The target is the putative pterin-4-alpha-carbinolamine dehydratase from Leptonema illini.

Target sequence: MKALTDSEIRAALTDLHGWRYEGGRLRAEFRFSDFAQAFGFMAHCAIHAEHLDHHPDWRNVYNRVEVELYTHDADSVTSRDLHLARLMSEAAALSLVHT

Starting nanobody, numbered sequentially along its chain: QVQLQESGGGLVQAGDSLRLSCAASGRTISSVLMGWFRQAPGKEREFVAASGLYPRYGDSVKGRFTISRNNAKNTVYLQMNSLKPEDTAVYYCVAVELVAVDSGGFLEPKAYWGQGTQVTVSS

Co-folded model of the target and the binder:
């Protein structure tokens, strides 16, 4: 579990539209059509998080989900955070096509 | 903006294979979820496949169809094996991107659809 360099993280972010690297954390905010879709997104992500044994710090208000990813042991961003971020972005996209 | 063009449809016999292609333009597909839907006459549009880290398939096509992509050619494919008359439909390519929709920077999914390609499977 190695912390990635800033340049490694920013290179990876070119493929993660809308994710930001701030204060040693990856952050993104998602909005859906209603609460059910936001919760379905979170449930989908929870399955990924459990399989990876890597869990987001996140909050949900109605149709919005705000996400922060980091690796606690590294106190920074690792490849595990980037992998989960990609899965979360895909889950958000799937909410439109796999309902 | 993403523009999608499907190709490879046609008339085949039951048991045959076909490979559909979907060429994308306007942006690269490396950061976009790509997928396929189909619509038979008089029926609702049905999910077929979605590409990603873990490809997903509709129950009626699982094990017979395979989605793949070539990012260098900006193209996604649907390999359809063991075709059946009930696979007869117009097949649509879809691209879903995440876009910031207000000044707060919240990401919402937005879908773009191709024009469709006809697949007809005779018995």
């Amino acid at each position: 579990m190695k912390a990635l360099t800033d340049s490694e993280i920013r290179a990876a972010l070119t493929d993660l539209h809308g994710w930001r690297y701030e204060g040693g954390r990856l952050r993104a905010e998602f909005r859906f059509s209603d609460f059910a879709q936001a919760f379905g997104f979170m449930a989908h992500c929870a399955i990924h998080a459990e399989h990876l044994d890597h869990h987001p710090d996140w909050r949900n208000v109605y149709n919005r989900v705000e996400v922060e990813l980091y690796t606690h042991d590294a106190d920074s961003v690792t490849s595990r955070d980037l992998h989960l971020a990609r899965l979360m972005s895909e889950a958000a996209a799937l909410s439109l096509v796999h309902t | 903006q993403v523009q999608l063009q499907e190709s490879g449809g046609g008339l085949v016999q039951a048991g045959d294979s076909l490979r559909l292609s979907c060429a994308a333009s306007g942006r690269t597909i490396s950061s976009v979820l790509m997928g396929w839907f189909r619509q038979a006459p008089g029926k609702e549009r049905e999910f077929v496949a979605a590409s990603g880290l873990y490809p997903r398939y509709g129950d009626s096509v699982k094990g017979r169809f395979t989605i793949s992509r070539n990012n260098a050619k900006n193209t996604v494919y649907l390999q359809m094996n063991s075709l059946k008359p009930e696979d007869t439909a117009v097949y649509y390519c879809v691209a879903v991107e995440l876009v910031a929709v207000d000044s707060g920077g919240f990401l919402e999914p937005k879908a773009y659809w191709g024009q469709g390609t006809q697949v007809t499977v005779s018995s």

Every structure and every verdict on binding here comes from a computer prediction, not from a measurement.

## Round 1: Leu98 and Pro109

What happens when the nanobody's CDR3 takes Leu98 to Ile and Pro109 to Phe? Leu98 rests against the target's Ser89 and Ala92 and makes a backbone hydrogen bond to His17, while Pro109 touches the target's Leu96.

The design is predicted to bind about as tightly as before, so the starting sequence remains the baseline. Ile98 touches only His17, and Phe109 meets the target's Phe30, Ala92 and Ala93. The nanobody's Trp113 gains a contact with target Val97, but its Glu108 loses a salt bridge to target Arg31. Gains and losses may cancel.

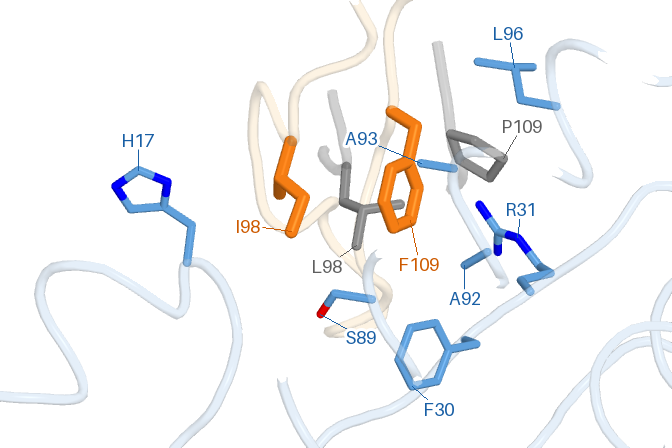
Leu98 to Ile and Pro109 to Phe near the target's His17, Phe30, Ala92 and Leu96, with old side chains gray, new ones orange and target residues blue. These views use one predicted model apiece and draw its polar contacts as dashes; the discussion ignores those that don't recur across predictions.

## Round 2: Glu108

How does Glu108 to Trp fare? This CDR3 glutamate lies along the target's Arg31 and forms a salt bridge with it.

The mutant is predicted to bind much more weakly and is dropped. Trp108 still touches Arg31 but cannot pair with its charge. Since round 1 loses the same bridge without a net penalty, the ring's bulk may also matter.

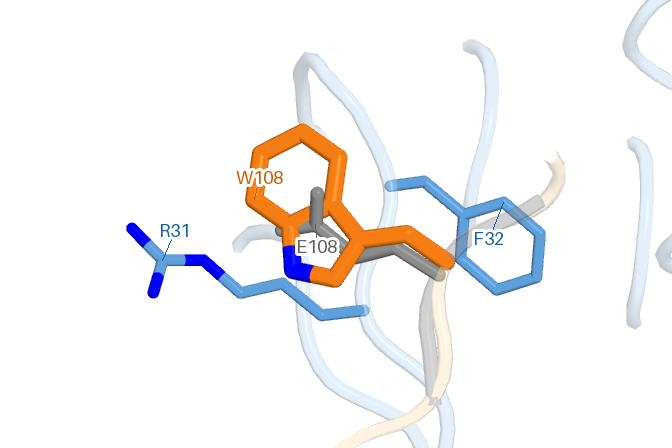
Glu108 to Trp beside the target's Arg31 and Phe32.

## Round 3: Leu98 and Leu107

What comes of pairing Leu98 to Ser with Leu107 to Trp? Leu98 contacts the target's His17, Ser89 and Ala92. Leu107, also in CDR3, nestles against the target's Gly18 and Phe30, and its backbone hydrogen-bonds to those of Glu29 and Arg31.

This pair is predicted to bind more weakly, and the baseline stands. Ser98 bonds to the His17 backbone but gives up leucine's packing. Trp107 keeps Phe30 and the Glu29 bond while losing Gly18 and the Arg31 bond. Either mutation could loosen the loop.

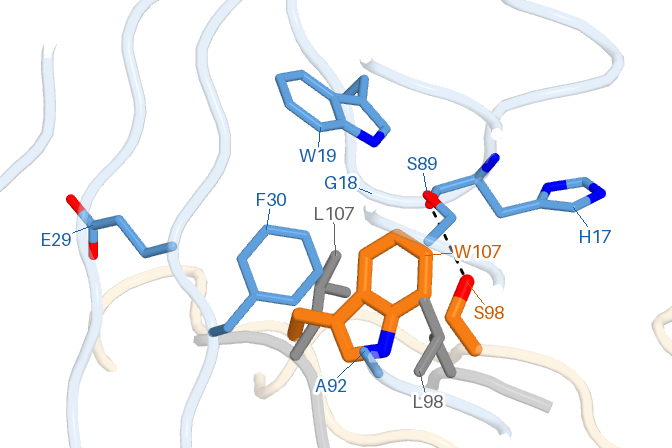
Leu98 to Ser and Leu107 to Trp among the target's His17, Gly18, Glu29, Phe30 and Ala92.

## Round 4: Leu53 and Phe106

What do Leu53 to Ser and Phe106 to Leu do together? Leu53, in CDR2, leans on the target's Arg86 and Leu87, with a backbone hydrogen bond to Glu90. Phe106, in CDR3, covers the target's Glu29, Phe30, Arg31 and Arg64.

Predicted binding is essentially unchanged, and neither mutation is kept. Ser53 trades its packing for another hydrogen bond to Glu90. Leu106 no longer reaches Arg64, and the nanobody's Asp102 loses its salt bridge to Arg31. The new bond may offset these losses.

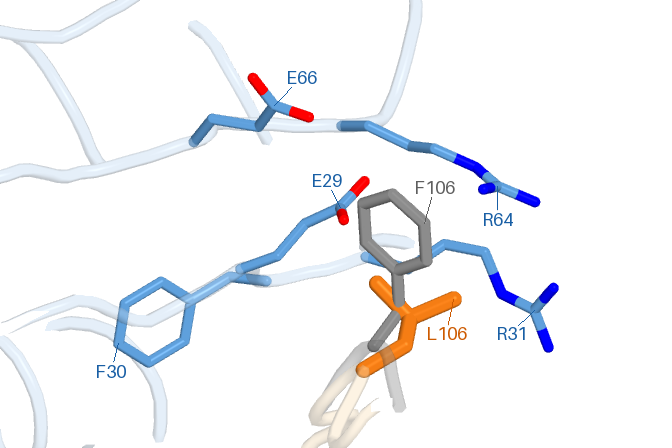
Phe106 to Leu over the target's Glu29, Phe30, Arg31 and Arg64.

## Round 5: Arg56 and Leu107

What follows from Arg56 to Ser with Leu107 to Gly? Arg56, in CDR2, hydrogen-bonds to the target's His44 and touches Leu94. Leu107 sits against the target's Gly18 and Phe30 and pairs backbones with the strand at Glu29 and Arg31.

The result is predicted to bind far more weakly and is set aside. Ser56 has no lasting contact, and Gly107 only grazes Arg31. The nanobody's Phe106 shifts toward His17 and Gly18 and takes over the Glu29 backbone bond. Flexible glycine probably lets the loop slip, though losing the arginine could contribute.

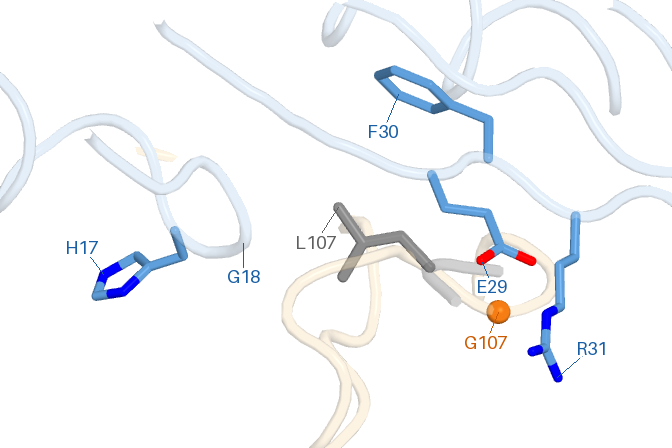
Leu107 to Gly near the target's Gly18, Glu29, Phe30 and Arg31.

## Round 6: Val96

What is the effect of Val96 to Ile? This CDR3 valine touches Ala93 on a target helix.

With isoleucine, the nanobody is predicted to bind more tightly, and this becomes the baseline. Ile96 keeps Ala93 and also reaches the target's Leu96, while the framework's Phe47 picks up target Val97. The extra carbon likely fills space on this nonpolar surface while preserving valine's branched shape.

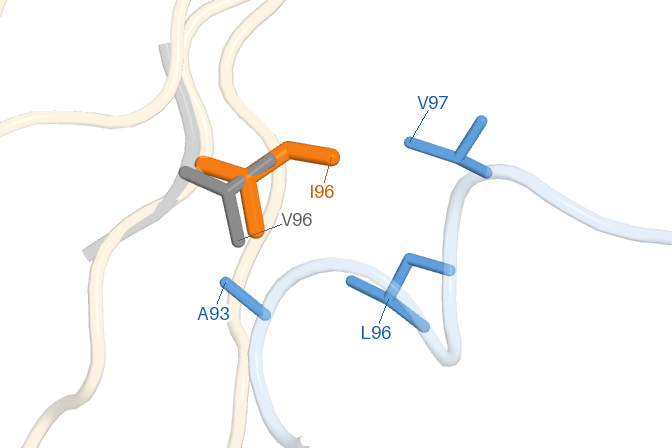
Val96 to Ile against the target's Ala93, Leu96 and Val97.

## Round 7: Leu33 and Pro109

How does the complex respond to Leu33 to Trp and Pro109 to His? Leu33, in CDR1, sits on the target's Ala93 and Leu94. In the current baseline, Pro109 sits on the target's Ala92 and Leu96.

The design is predicted to bind much more weakly, so both mutations are discarded. The prediction cannot place the nanobody reliably, leaving no contacts to interpret. Crowding against the helix is plausible, but neither mutation can be singled out.

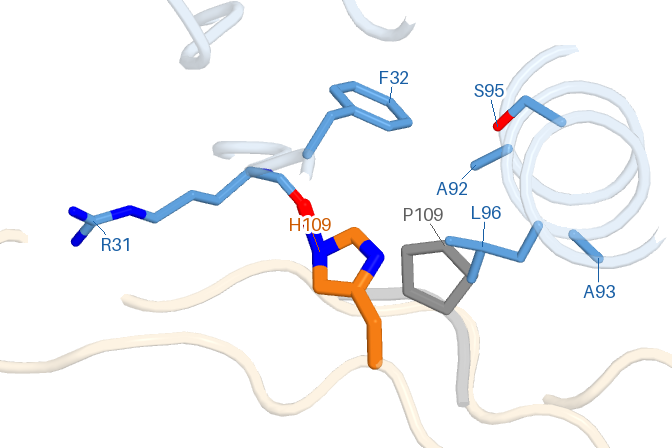
Pro109 to His near the target's Ala92, Ala93 and Leu96.

## Round 8: Ser31 and Leu53

Where do Ser31 to Gln and Leu53 to Val lead? Ser31, in CDR1, has no consistent contact with the target. Leu53 now lies against the target's Leu87 and Glu90, keeping its backbone bond to Glu90.

Together they give a design predicted to bind more tightly, and both join the baseline. Gln31 brushes the target's Thr14 and Asp15. Val53 retains the backbone bond and contacts Arg86 and Leu87, while its neighbor Tyr54 gains the target's His48 and Leu87. Valine may seat CDR2 better, or glutamine's reach may help; this round cannot separate them.

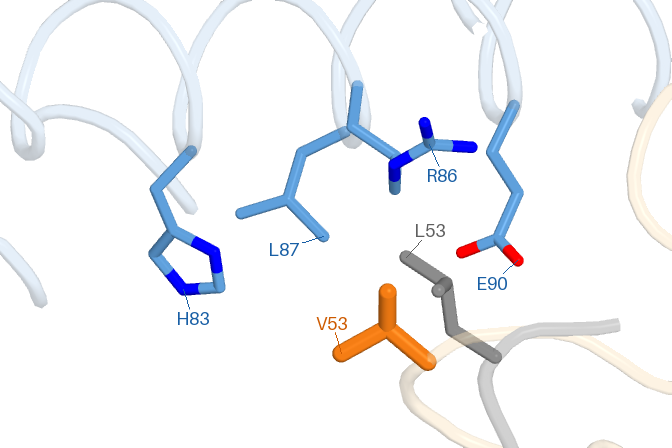
Leu53 to Val beside the target's Arg86, Leu87 and Glu90.

## Round 9: Tyr54 and Ile96

What about Tyr54 to Arg combined with Ile96 to Trp? Tyr54, in CDR2, rests on the target's His48 and Leu87, and Ile96 on the target's Ala93 and Leu96.

This version is predicted to bind far more weakly and goes no further. Arg54 finds no stable partner. Trp96 spreads over Ala93, Leu94 and Val97, and the nanobody's Leu33 loses Ala93. Both the missing tyrosine ring and crowding by tryptophan could be responsible.

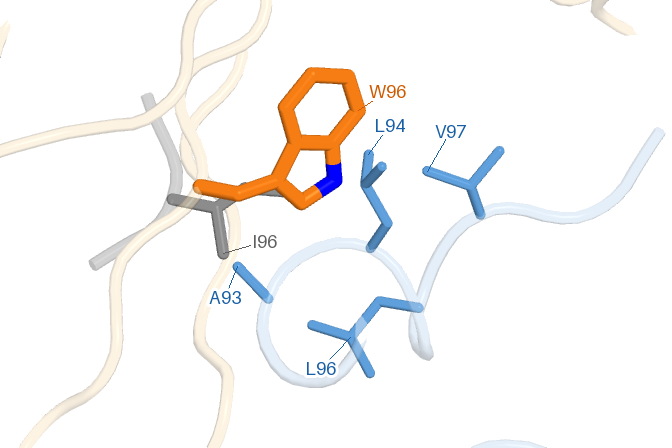
Ile96 to Trp against the target's Ala93, Leu94, Leu96 and Val97.

## Round 10: Ile96

And how does Ile96 to Tyr do by itself? The isoleucine contacts the target's Ala93 and Leu96.

The nanobody is again predicted to bind much more weakly, so Ile96 stays. Tyr96 keeps both partners and adds Val97, while the nanobody's Pro109 gains target Phe32. The contacts alone do not explain the decline, but a large ring may force CDR3 into a less favorable position.

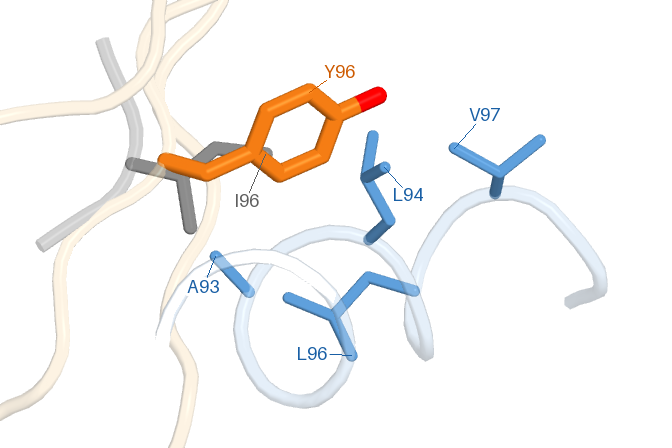
Ile96 to Tyr beside the target's Ala93, Leu96 and Val97.

## Round 11: Gly52

What does Gly52 to Leu change? This CDR2 glycine makes only glancing contact with the target's Glu90.

The mutant is predicted to bind more tightly and takes over as the baseline. Leu52 settles against the target's Glu90 and Leu94, a helical turn apart, probably filling space that glycine leaves empty. The nanobody's Tyr54 also gains a hydrogen bond to target His83, and its Ile96 reaches target Val97.

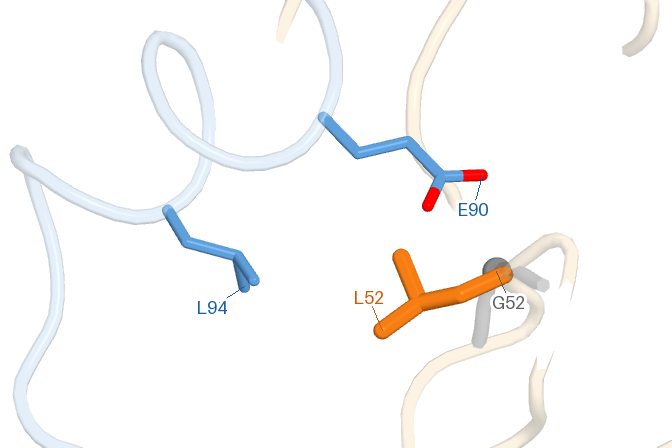
Gly52 to Leu next to the target's Glu90 and Leu94.

## Round 12: Ile96

How does Ile96 to Ala compare? In this baseline, the isoleucine lies against the target's Ala93 and Val97.

With alanine, the design is predicted to bind far more weakly, and the baseline holds. Ala96 reaches only Ala93, and the nanobody's Ser30 loses a hydrogen bond to target Asp15. Taken with the valine and tyrosine results, this suggests a space that suits a medium-sized, branched side chain.

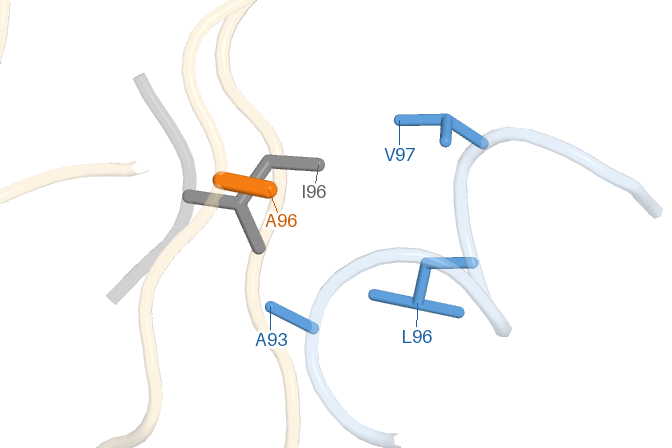
Ile96 to Ala near the target's Ala93, Leu96 and Val97.

## Round 13: Leu52 and Phe106

What results from Leu52 to Met alongside Phe106 to Ile? The nanobody's Leu52 touches the target's Glu90 and Leu94, and Phe106 spans the target's Glu29, Phe30, Arg31 and Arg64.

The pair is predicted to bind much more weakly and is not kept. Met52 has the same partners as leucine, and Ile106 loses only Arg64. Leu106 loses that contact too in round 4, with no net cost, so contacts explain little. Methionine's flexibility or isoleucine's branching near the backbone may matter.

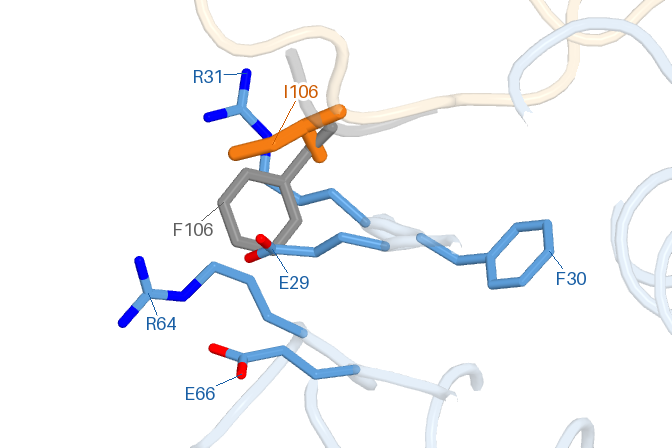
Phe106 to Ile over the target's Glu29, Phe30, Arg31 and Arg64.

## Round 14: Pro109

What does Pro109 to Leu do alone? The proline rests against the target's Ala92 and Leu96.

The leucine variant is predicted to bind far more weakly, so proline remains. No trustworthy binding arrangement emerges. Proline may help shape CDR3, yet Phe109 is tolerated alongside Ile98 in round 1, so any such need appears to depend on the replacement and its surroundings.

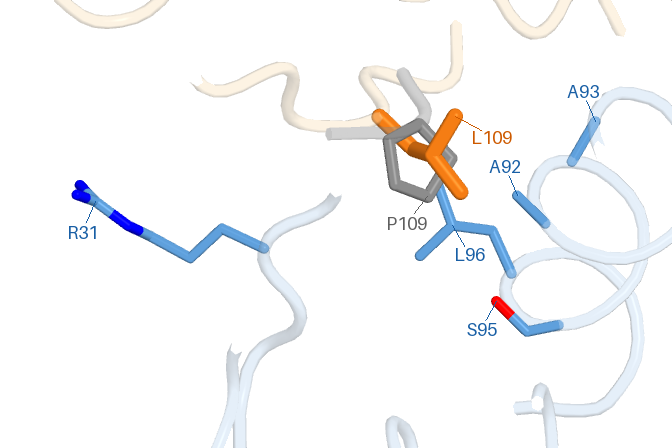
Pro109 to Leu near the target's Ala92, Ala93 and Leu96.

## Round 15: Leu107 and Lys110

How do Leu107 to Arg and Lys110 to Ala play out in CDR3? Leu107 contacts the target's Gly18 and Phe30 and pairs backbones with Glu29 and Arg31. Lys110 just skims the target's Leu96.

The combination is predicted to bind much more weakly and is left behind. Arg107 keeps the backbone pairing but exchanges Phe30 for His17, and the nanobody's Leu98 loses its bond to His17. Ala110 still skims Leu96. A charged side chain in leucine's nonpolar niche is the likelier cause, though it is not tested alone.

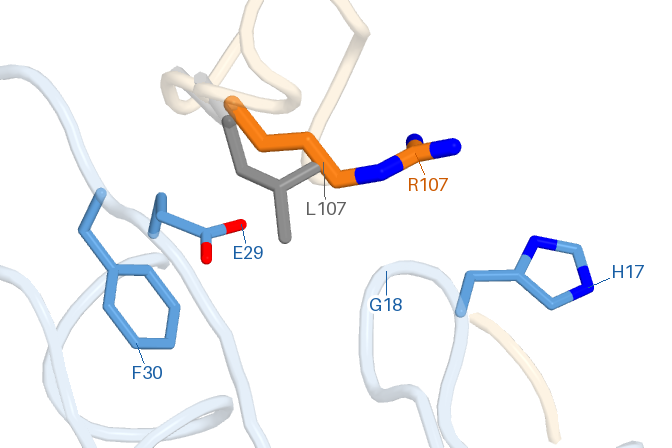
Leu107 to Arg among the target's His17, Gly18, Glu29 and Phe30.

## Round 16: Tyr54

What difference does Tyr54 to Ser make? The tyrosine now hydrogen-bonds to the target's His83 and lies against both His83 and Leu87.

The serine variant is predicted to bind more weakly, and tyrosine is retained. Ser54 makes a backbone hydrogen bond to target Glu90 but reaches neither former partner. That bond apparently cannot replace a ring that supplies both packing and a well-placed hydroxyl.

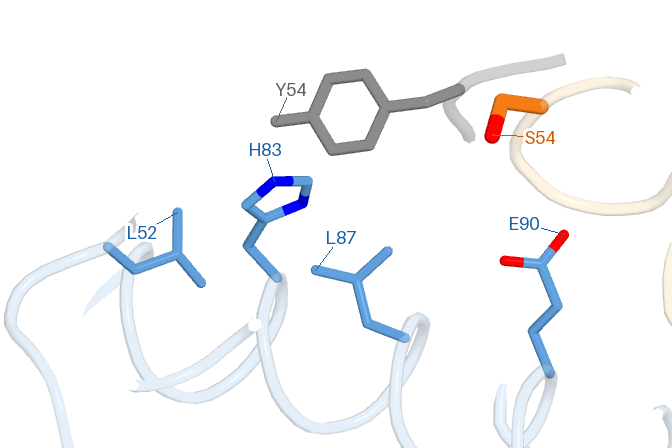
Tyr54 to Ser near the target's His83, Leu87 and Glu90.

## Round 17: Gly105 and Ala111

What happens with Gly105 to Ser and Ala111 to Pro? These CDR3 residues lightly touch the target's Glu29 and Leu96, respectively.

The design is predicted to bind more weakly, leaving the baseline unchanged. Ser105 stays at the fringe of Glu29, while Pro111 presses on target Leu96. The nanobody's Ile96 shifts from target Val97 to Leu96. The contacts offer no clear explanation, though both mutations restrict the backbone and could strain the loop.

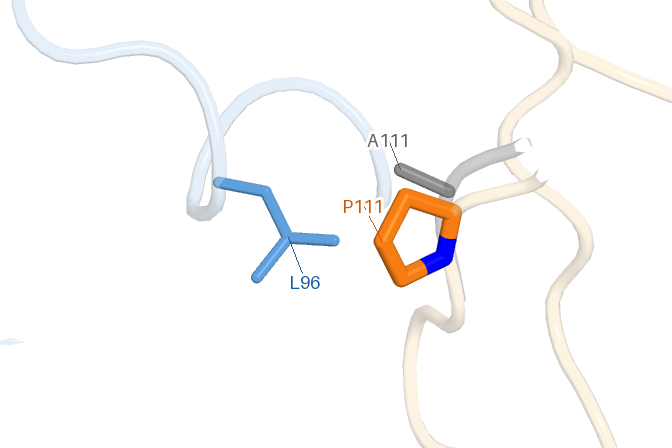
Ala111 to Pro beside the target's Leu96.

## What does this target want?

The best design comes from round 11 and carries Ser31 to Gln, Gly52 to Leu, Leu53 to Val and Val96 to Ile. It is predicted to bind much more tightly than the starting nanobody, with a confidently modelled interface.

Final sequence: QVQLQESGGGLVQAGDSLRLSCAASGRTISQVLMGWFRQAPGKEREFVAASLVYPRYGDSVKGRFTISRNNAKNTVYLQMNSLKPEDTAVYYCVAIELVAVDSGGFLEPKAYWGQGTQVTVSS

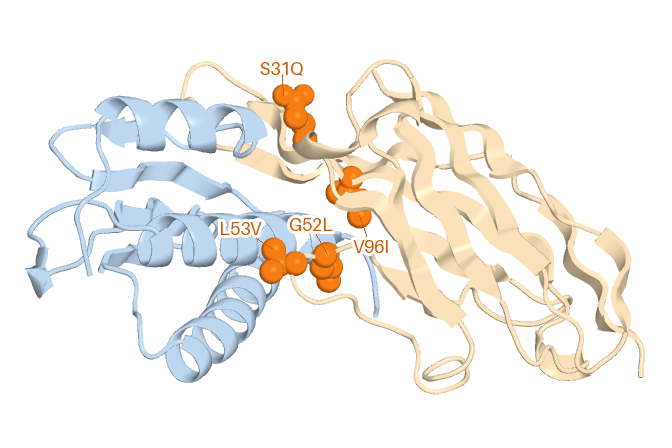
The final complex, with the target pale blue, the nanobody pale orange and side chains that differ from the start as orange spheres.

The predictions favor closely fitted nonpolar side chains along the target's helix and the loop after it, from Arg86 to Val97. The nanobody supplies Leu33, Leu52, Val53, Ile96, Leu98 and Pro109, with support from framework Phe37 and Trp113. Single mutations give the clearest evidence, favoring leucine over glycine at 52, isoleucine over valine, alanine or tyrosine at 96, and proline over leucine at 109. They also favor tyrosine over serine at 54, where it meets the target's His83 and Leu87.

At the target's strand from Glu29 to Arg31, the predictions favor keeping the nanobody's Leu107 for packing and backbone pairing, with Phe106 beside it and acidic Asp102 and Glu108 facing Arg31. At the edge, the nanobody's polar Ser30 and Gln31 hydrogen-bond to the target's Asp15 and the Thr14 backbone, though their separate value is untested.

The predictions argue against very small or aromatic residues at nanobody position 96, tryptophan at 108 and leucine at 109. Glycine, tryptophan and arginine at 107 also look unfavorable, although each is tried only with another mutation. Throughout, they favor a side chain that fits its space over one that merely touches more of the target.